Side-chain swaps in a nanobody designed against a RelE/StbE family toxin

The target was a type II toxin-antitoxin system mRNA interferase toxin of the RelE/StbE family, from the Patescibacteria group.

Target sequence: MKILYQNSFKKSYKKRFFNNKRLINIISLRIQQFNINPNDIQLRTHTLSGAKKGLRSLSVTGDIRIIFYYDQNDNAVFIDIGTHNQVY

Starting nanobody, numbered sequentially along the chain: QWQLVESGGGLVQAGGSLRLSCTASGFSISYKPMAWYRQTAGNEREWVAFIYDEANILYAKSVKGRFTISRDNAKNTVYLQMNSLKPEDTAVYYCATVRFSDKFKFEPDYWGQGTPVTVSS

Predicted structure:
Amino acid sequence: MKILYQNSFKKSYKKRFFNNKRLINIISLRIQQFNINPNDIQLRTHTLSGAKKGLRSLSVTGDIRIIFYYDQNDNAVFIDIGTHNQVY
Amino acid sequence: QWQLVESGGGLVQAGGSLRLSCTASGFSISYKPMAWYRQTAGNEREWVAFIYDEANILYAKSVKGRFTISRDNAKNTVYLQMNSLKPEDTAVYYCATVRFSDKFKFEPDYWGQGTPVTVSS
Repeated sequence: MKILYQNSFKKSYKKRFFNNKRLINIISLRIQQFNINPNDIQLRTHTLSGAKKGLRSLSVTGDIRIIFYYDQNDNAVFIDIGTHNQVY
Repeated sequence: QWQLVESGGGLVQAGGSLRLSCTASGFSISYKPMAWYRQTAGNEREWVAFIYDEANILYAKSVKGRFTISRDNAKNTVYLQMNSLKPEDTAVYYCATVRFSDKFKFEPDYWGQGTPVTVSS
């Protein structure tokens, strides 16, 4: 499984977290944790409903989520990152 | 100048336990991500465990459930509790500071001197 970062994810990451060294470290840790085991209980990975049906969410810390989907080649495509209110 | 000094290595029988310590001097480990690596003869150093804080810890698959990383920022020290040791755990163990690259990967930044661990069958 590969992780692909859409431009939308990179823009959200830079806009929201660029100067927050603590959160950058935690975000990077959660991405590596996902790469090792996407189903790790700590990530609380789950599918979304409603307007975001077909997408999935993983927990970074507290209120911060990464929004993603699996493409036809089983790559994890990261599309957004932010607090609950920012990504939903 | 910055120094990381590992201790607690030695000879232990399979199934046994060791606790490694890594004490920093010349800088504070507070708010720095820290890691343990190990190196077997003829191989590259491999990542073992990572800690940022108590809620943000990660283990390599080969050691998860057997090893526990922890830190005591007041003592400027990182620990690796190694339980249920196997001969395959025989290596020189290194403490390191790490940084995250713009590709969301850990990269070792500063290394300790290493402490040898031998697990006999």

All structures and binding outcomes described here came from computational prediction, and none was measured.

Round 1 tested Asn56→Gln in CDR2 of the nanobody, where the asparagine lay against target Ile26 and hydrogen-bonded to target Arg30. The swap was predicted to weaken binding, and the starting design remained the parent, the best design so far. The variant could not be placed on the target with confidence, so its contacts offered no explanation, although the extra methylene may have carried the amide out of position.

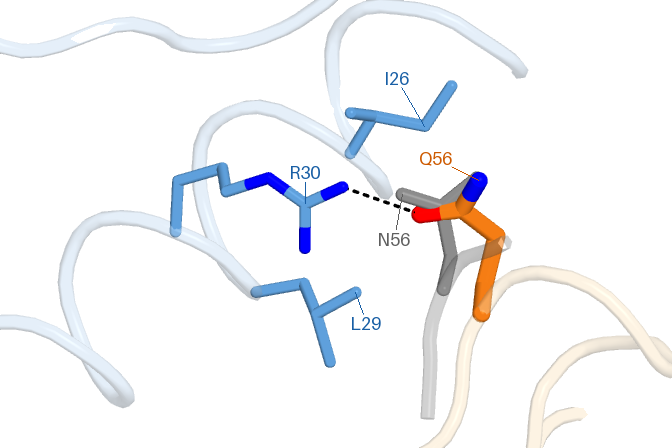
Asn56→Gln beside target Ile26, Leu29 and Arg30, with the old side chain in gray, the new one in orange and target residues in blue. These views use one predicted model apiece and draw its polar contacts as dashes; the description keeps to bonds found in a majority of the models.

In round 2, Asn56→Asp replaced the same amide, next to target Ile26 and Arg30, with an acid of similar size. This variant was inferior by the score and was dropped. Again no reliable binding pose emerged, leaving it unclear why a negative charge near an arginine did not help.

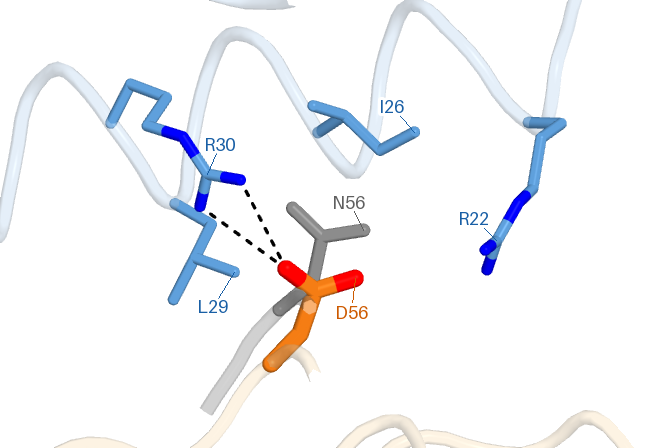
Asn56→Asp with target Arg22, Ile26, Leu29 and Arg30.

Round 3 made Phe100→Pro in CDR3, where the phenylalanine rested on Ser28 of a target helix. The modelled interface improved, and the variant became the parent. Proline touched target Ile24 and Asn25 as well as Ser28. Further along the loop, binder Lys103 gained a backbone hydrogen bond to target Tyr5, Phe104 reached target Lys10, and Lys105 met target Ile31. The compact, rigid proline probably helped the whole loop settle against the target.

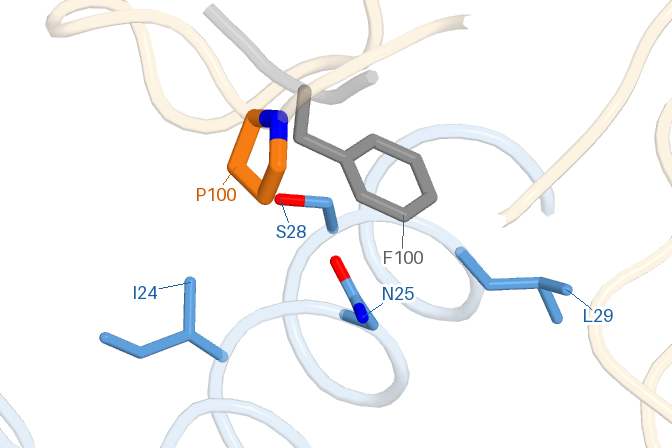
Phe100→Pro with target Ile24, Asn25, Ser28 and Leu29.

Round 4 introduced Phe104→Ile at a CDR3 position that lay among target Tyr5, Phe9, Lys10 and Tyr13. The swap was predicted to be tolerated, without a clear gain, and the parent kept Phe104. Isoleucine retained the aromatic neighbors, exchanged target Lys10 for Ile31 and made a backbone hydrogen bond to target Ser28. This largely hydrophobic patch appeared to accept a branched aliphatic group about as readily as a ring.

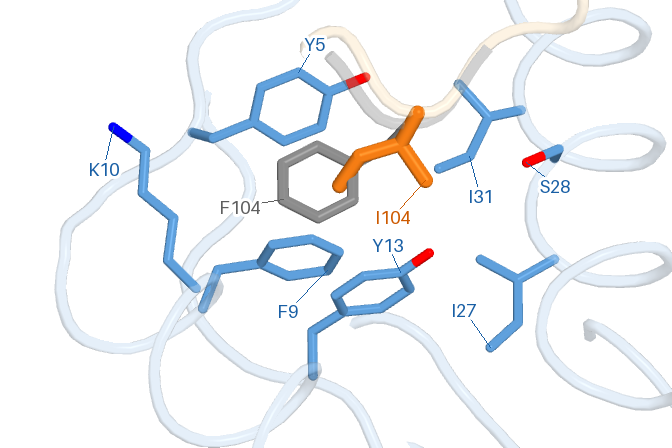
Phe104→Ile among target residues including Tyr5, Phe9, Tyr13 and Ile31.

In round 5, Phe106→His altered a CDR3 residue that contacted target Asn25, Ser28 and Leu29 and formed a backbone hydrogen bond to target Gln32. Predicted binding was essentially unchanged, so the parent stood. Histidine kept those contacts and added hydrogen bonds to target Asn25 and Gln32. Binder Lys64 gained a salt bridge to target Asp40, while binder Pro100, Lys103 and Phe104 gave up contacts. These losses, with the cost of taking a polar ring out of water, may have offset the new bonds.

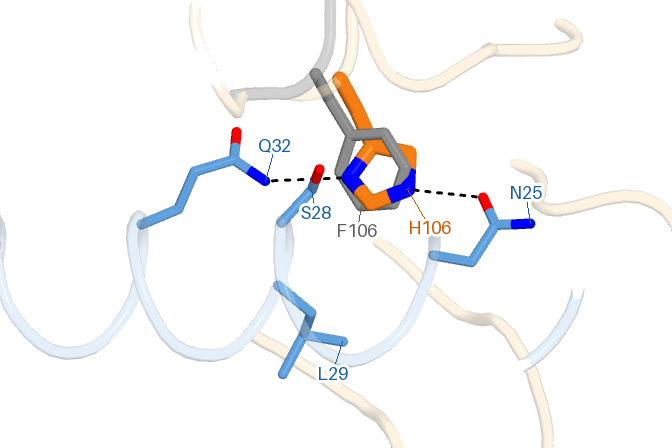
Phe106→His with target Asn25, Ser28, Leu29 and Gln32.

Round 6 tested Tyr31→Gly in CDR1, where the tyrosine only grazed target Asn25. The variant was superior by the score, and Gly31 was carried forward with Pro100. Glycine was just as marginal to the interface, and binder Lys105 lost its contact with target Ile31, so the contacts did not explain the gain. An effect on the shape of CDR1 was one possibility.

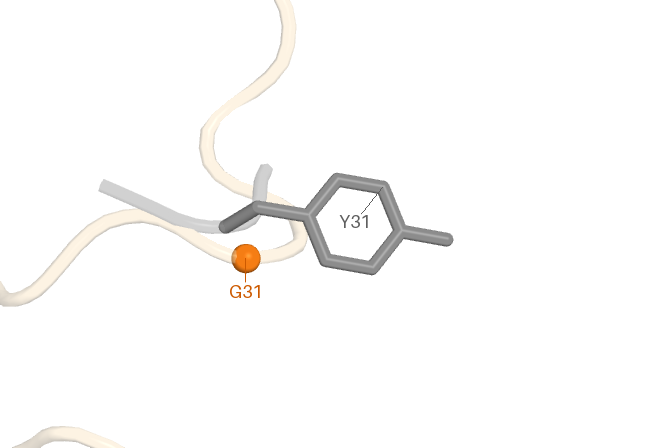
Tyr31→Gly, with no target residue near enough to be drawn.

Round 7 applied Pro100→Phe to the new parent, in which the proline sat against target Ile24, Asn25 and Ser28. The modelled interface deteriorated, and proline stayed. Phenylalanine touched target Asn25 and Ser28 but not Ile24, and binder Pro33 and Phe106 both parted from target Asn25. The larger ring seemed to disturb the fit of its neighbors on the helix.

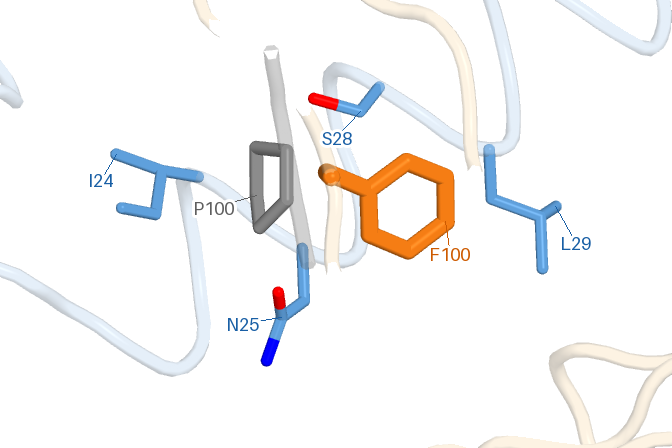
Pro100→Phe with target Ile24, Asn25, Ser28 and Leu29.

In round 8, Tyr52→His changed a CDR2 ring that leaned on target Arg22, Asn25 and Ile26. The variant was level with the parent by the score and was not adopted. Histidine contacted only target Asn25, to which it also hydrogen-bonded, while binder Pro100 lost touch with that residue. A smaller ring with a polar bond could apparently stand in for the broader packing of tyrosine.

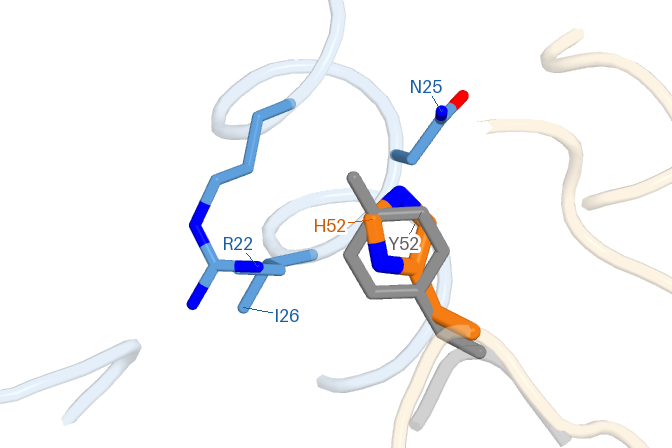
Tyr52→His with target Arg22, Asn25 and Ile26.

Round 9 made Phe106→Leu in CDR3, where the ring lay across target Asn25, Ser28 and Leu29. The swap was predicted to strengthen binding and joined Gly31 and Pro100 in the parent. Leucine touched target Ser28 and Leu29 and made a backbone hydrogen bond to target Gln32, although binder Pro100 no longer met target Ser28. A smaller, still nonpolar side chain may have fitted the helix better while preserving the hydrophobic contact with target Leu29.

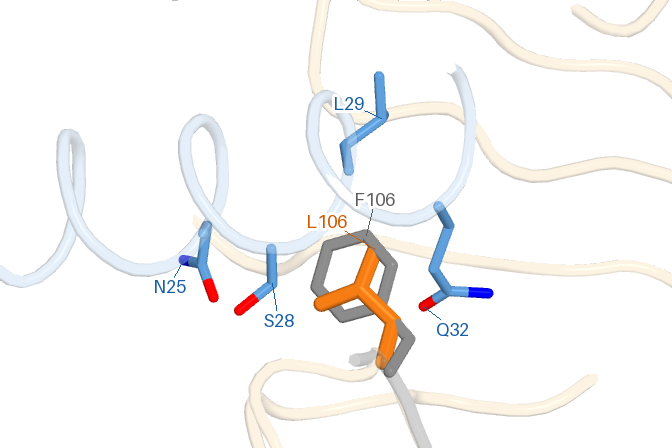
Phe106→Leu with target Asn25, Ser28, Leu29 and Gln32.

Round 10 tested Pro100→Phe with Leu106 in place and the proline now touching target Ile24 and Asn25. The variant was inferior by the score and was discarded. Phenylalanine lay further along the helix, on target Ser28 and Leu29. Binder Phe50, Asn56 and Phe104 gained contacts in that area, but Pro33 lost target Asn25, and Phe50 and Lys105 lost target Gln32. Proline had now been preferred in three backgrounds, and only proline had reached target Ile24, which suggested a better local fit.

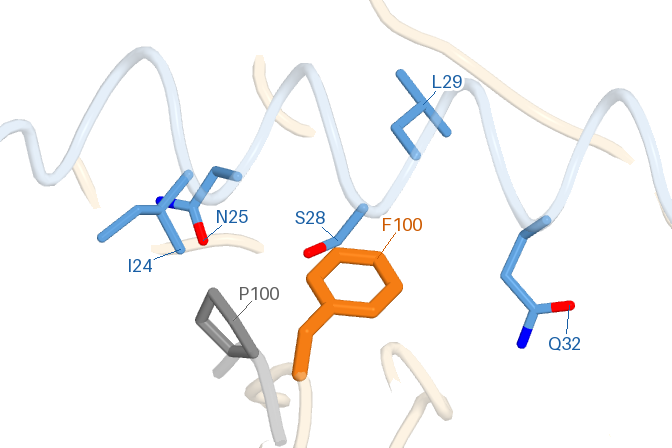
Pro100→Phe with target Ile24, Asn25, Ser28, Leu29 and Gln32.

In round 11, Tyr52→Asn put a short amide in place of the CDR2 ring that contacted target Arg22, Asn25 and Ile26. Predicted binding weakened, and tyrosine was retained. Asparagine made only glancing contact with target Asn25 and Ile26. It was probably too short to supply either the packing of tyrosine or the hydrogen bond seen with histidine.

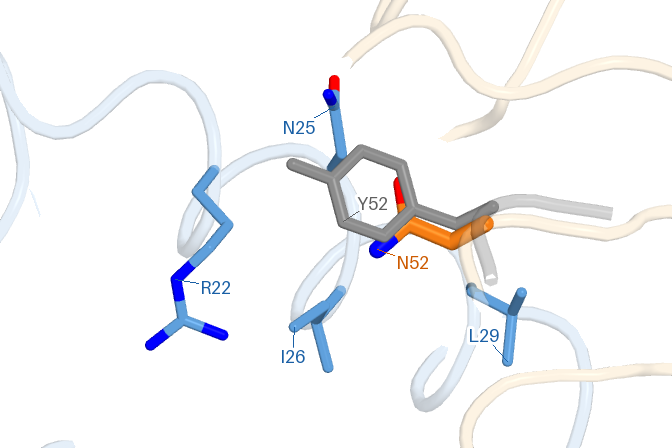
Tyr52→Asn with target Arg22, Asn25, Ile26 and Leu29.

Round 12 applied Asn56→Asp to the current parent, whose asparagine still touched target Ile26 and hydrogen-bonded to target Arg30. The swap was predicted to be damaging and was not kept. This time contacts could be assigned: aspartate stayed on target Ile26 and formed a salt bridge with Arg30. These favorable-looking contacts did not account for the loss, though the ion pair may not have repaid the cost of stripping water from a carboxylate.

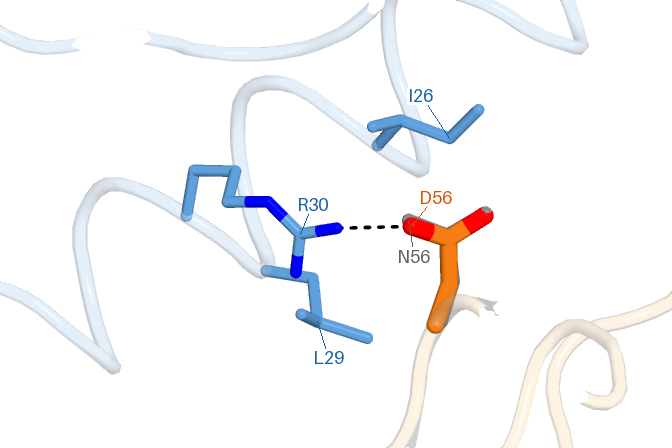
Asn56→Asp with target Ile26, Leu29 and Arg30.

Round 13 introduced Tyr52→Arg at the CDR2 position facing target Arg22, Asn25 and Ile26. The modelled interface deteriorated sharply, and the parent was unchanged. The packing of the tyrosine was gone, and the new positive charge lay close to target Arg22. Repulsion and lost packing together probably outweighed the backbone hydrogen bonds that binder Ala55 gained to target Arg30 and Gln42.

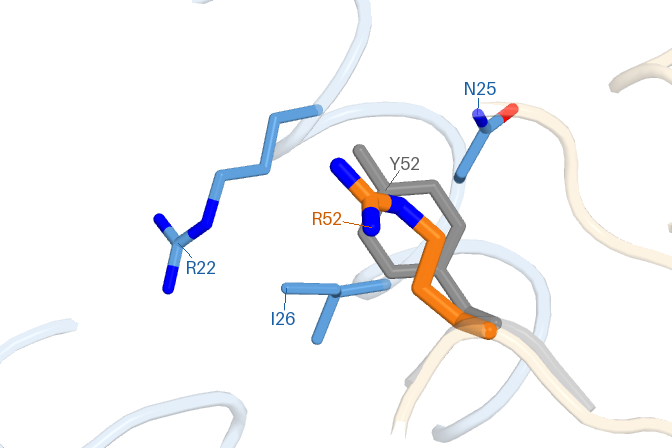
Tyr52→Arg with target Arg22, Asn25 and Ile26.

In round 14, Leu106→Gln changed the CDR3 residue that rested on target Ser28 and Leu29 and bonded through its backbone to target Gln32. The variant was inferior by the score, so leucine stayed. Glutamine kept the backbone bond and added hydrogen bonds to target Ser28 and to both the side chain and backbone of target Asn25, but lost the packing. Polar bonds here seemed a poor exchange for contact with target Leu29, which the tolerated histidine had preserved.

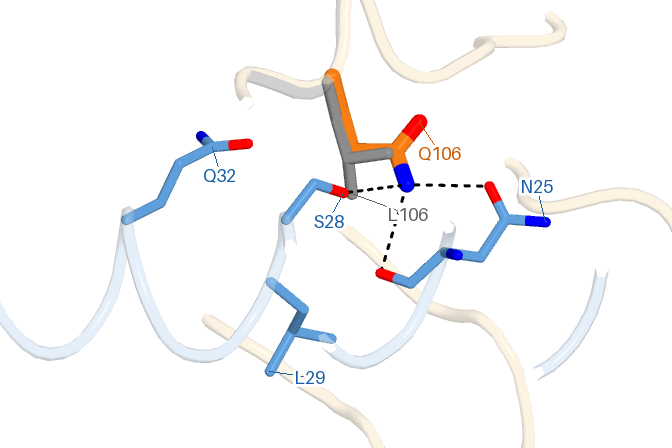
Leu106→Gln with target Asn25, Ser28, Leu29 and Gln32.

Round 15 tested Asn56→Ile, placing a nonpolar group where the CDR2 amide met target Ile26 and Arg30. The swap was predicted to weaken binding greatly and was rejected. Isoleucine lay against target Ile26 and Leu29 but could not hydrogen-bond to Arg30, and binder Lys105 lost target Gln32. The added hydrophobic contact apparently did not compensate for depriving the arginine of this polar partner.

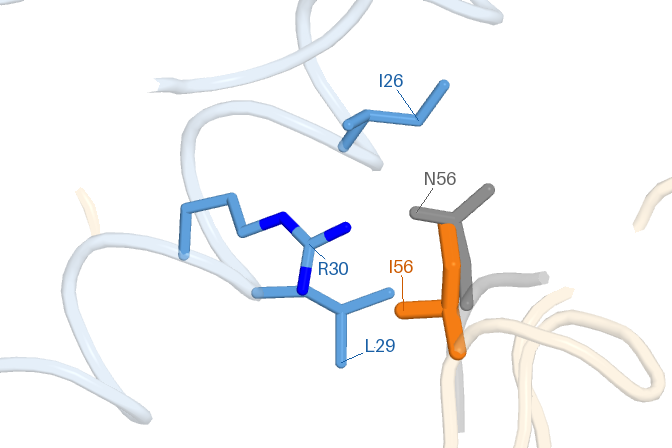
Asn56→Ile with target Ile26, Leu29 and Arg30.

Round 16 made Asn56→Arg at the same position beside target Ile26 and Arg30. By the score this variant was far inferior, and asparagine remained. Arginine touched target Ile26 and Leu29 and hydrogen-bonded to target Thr61, while binder Pro100 regained target Ser28. However, the bond to target Arg30 was lost, and the new charge approached target Arg22. As at binder position 52, a cation appeared ill suited to this basic stretch of helix.

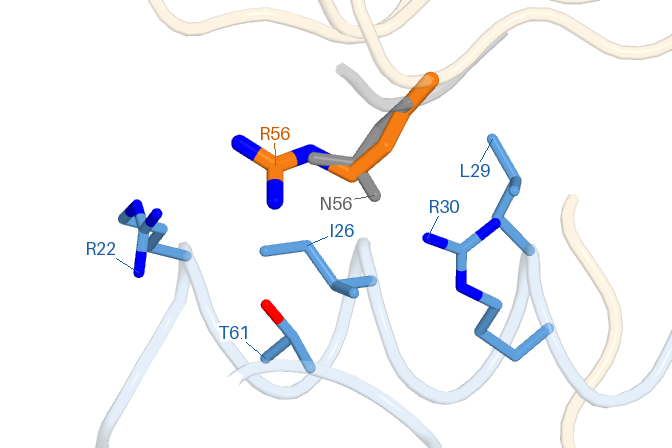
Asn56→Arg with target Arg22, Ile26, Leu29, Arg30 and Thr61.

In round 17, Leu106→Thr shortened the CDR3 side chain lying on target Ser28 and Leu29. The swap was predicted to be severely damaging and was not carried forward. Threonine hydrogen-bonded to target Ser28 and Gln32 without reproducing the packing of leucine. Binder Phe50 shifted from target Gln32 to Leu29 and Lys105 lost target Gln32, although binder Pro100 and Phe104 gained contacts. A short, polar, beta-branched residue probably could not cover the surface that leucine had occupied.

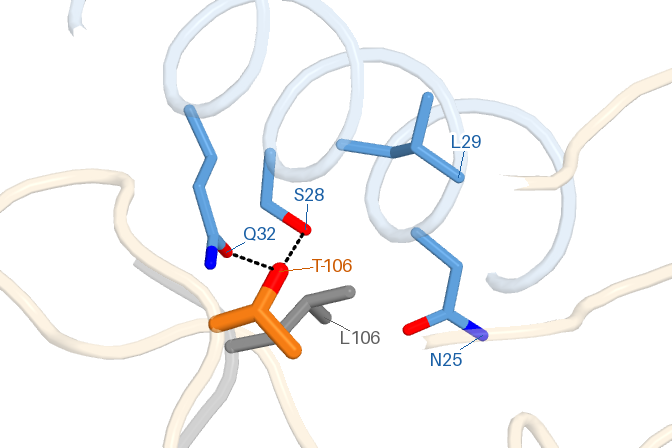
Leu106→Thr with target Asn25, Ser28, Leu29 and Gln32.

Round 18 introduced Lys103→Ala in CDR3, where the lysine only brushed target Tyr5. Predicted binding stayed about the same, and the parent kept lysine. Alanine was equally peripheral, suggesting that the side chain at this position contributed little.

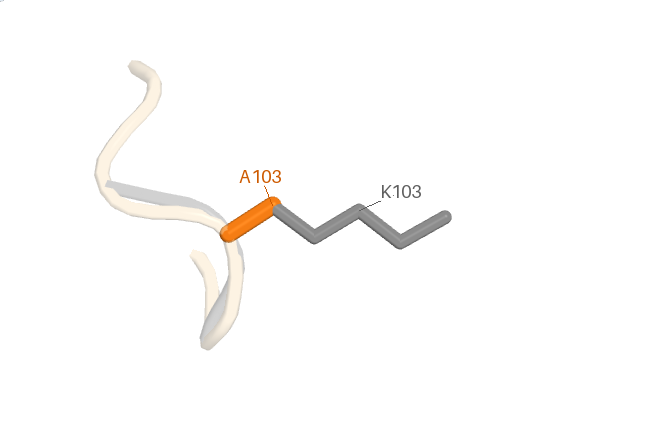
Lys103→Ala, with no target residue near enough to be drawn.

Round 19 tested Leu58→Met in CDR2, where the leucine nestled among target Leu29, Gln32, Gln33 and Ile36. The modelled interface deteriorated markedly, and leucine was retained. Methionine kept the other neighbors but lost target Ile36, and binder framework residue Lys61 lost its hydrogen bond to the backbone of that residue. A new backbone hydrogen bond from binder Ala55 to target Arg30 did not make up the difference. The branched shape of leucine, beyond its hydrophobicity, seemed to matter for seating this part of the helix.

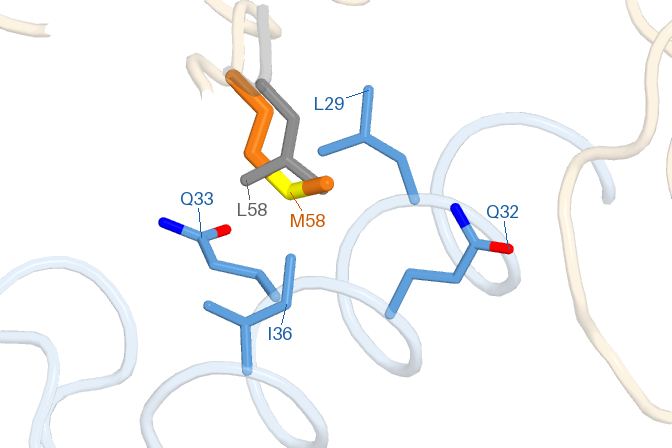
Leu58→Met with target Leu29, Gln32, Gln33 and Ile36.

The best design overall was the parent established in round 9, carrying Tyr31→Gly/Phe100→Pro/Phe106→Leu. It was far superior to the starting design by the score, and its interface was predicted with confidence.

Final nanobody: QWQLVESGGGLVQAGGSLRLSCTASGFSISGKPMAWYRQTAGNEREWVAFIYDEANILYAKSVKGRFTISRDNAKNTVYLQMNSLKPEDTAVYYCATVRPSDKFKLEPDYWGQGTPVTVSS

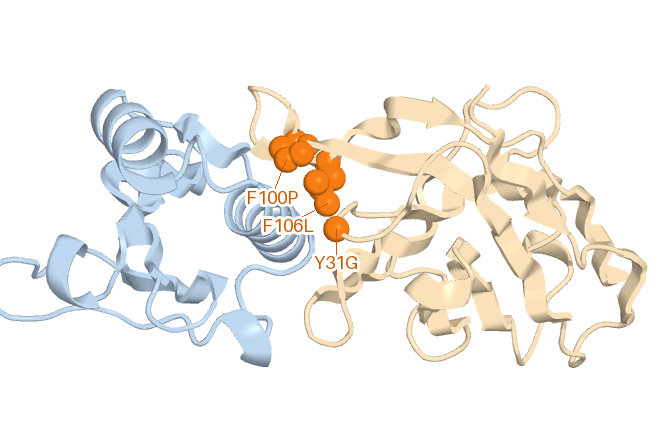
The whole final complex, with the target in pale blue, the binder in pale orange and the side chains that differ from the start as orange spheres.

Taken together, the predictions favored a binder that followed the helical surface of the target from Arg22 to Ile36 with closely fitting, mostly uncharged side chains. In CDR2 they favored a ring, tyrosine or histidine, at position 52 against target Asn25, the small neutral amide of Asn56 at target Ile26 and Arg30, and the branched Leu58 between target Leu29 and Ile36. In CDR3 they favored Pro100 beside target Ile24, a hydrophobic phenylalanine or isoleucine at 104 among target Tyr5, Phe9 and Tyr13, and Leu106 on target Ser28 and Leu29. Binder Pro33, Trp47, Phe50, Lys61 and Lys105 also made contacts but were not varied. At the margins, glycine was preferred to tyrosine at binder position 31, and lysine and alanine were comparable at 103.

The predictions disfavored positive charge near target Arg22, a short amide at binder position 52, every replacement tried for Asn56, methionine at 58, phenylalanine at 100, and polar residues at 106 that gave up contact with target Leu29. Extra hydrogen bonds or a salt bridge were not in themselves enough to improve predicted binding.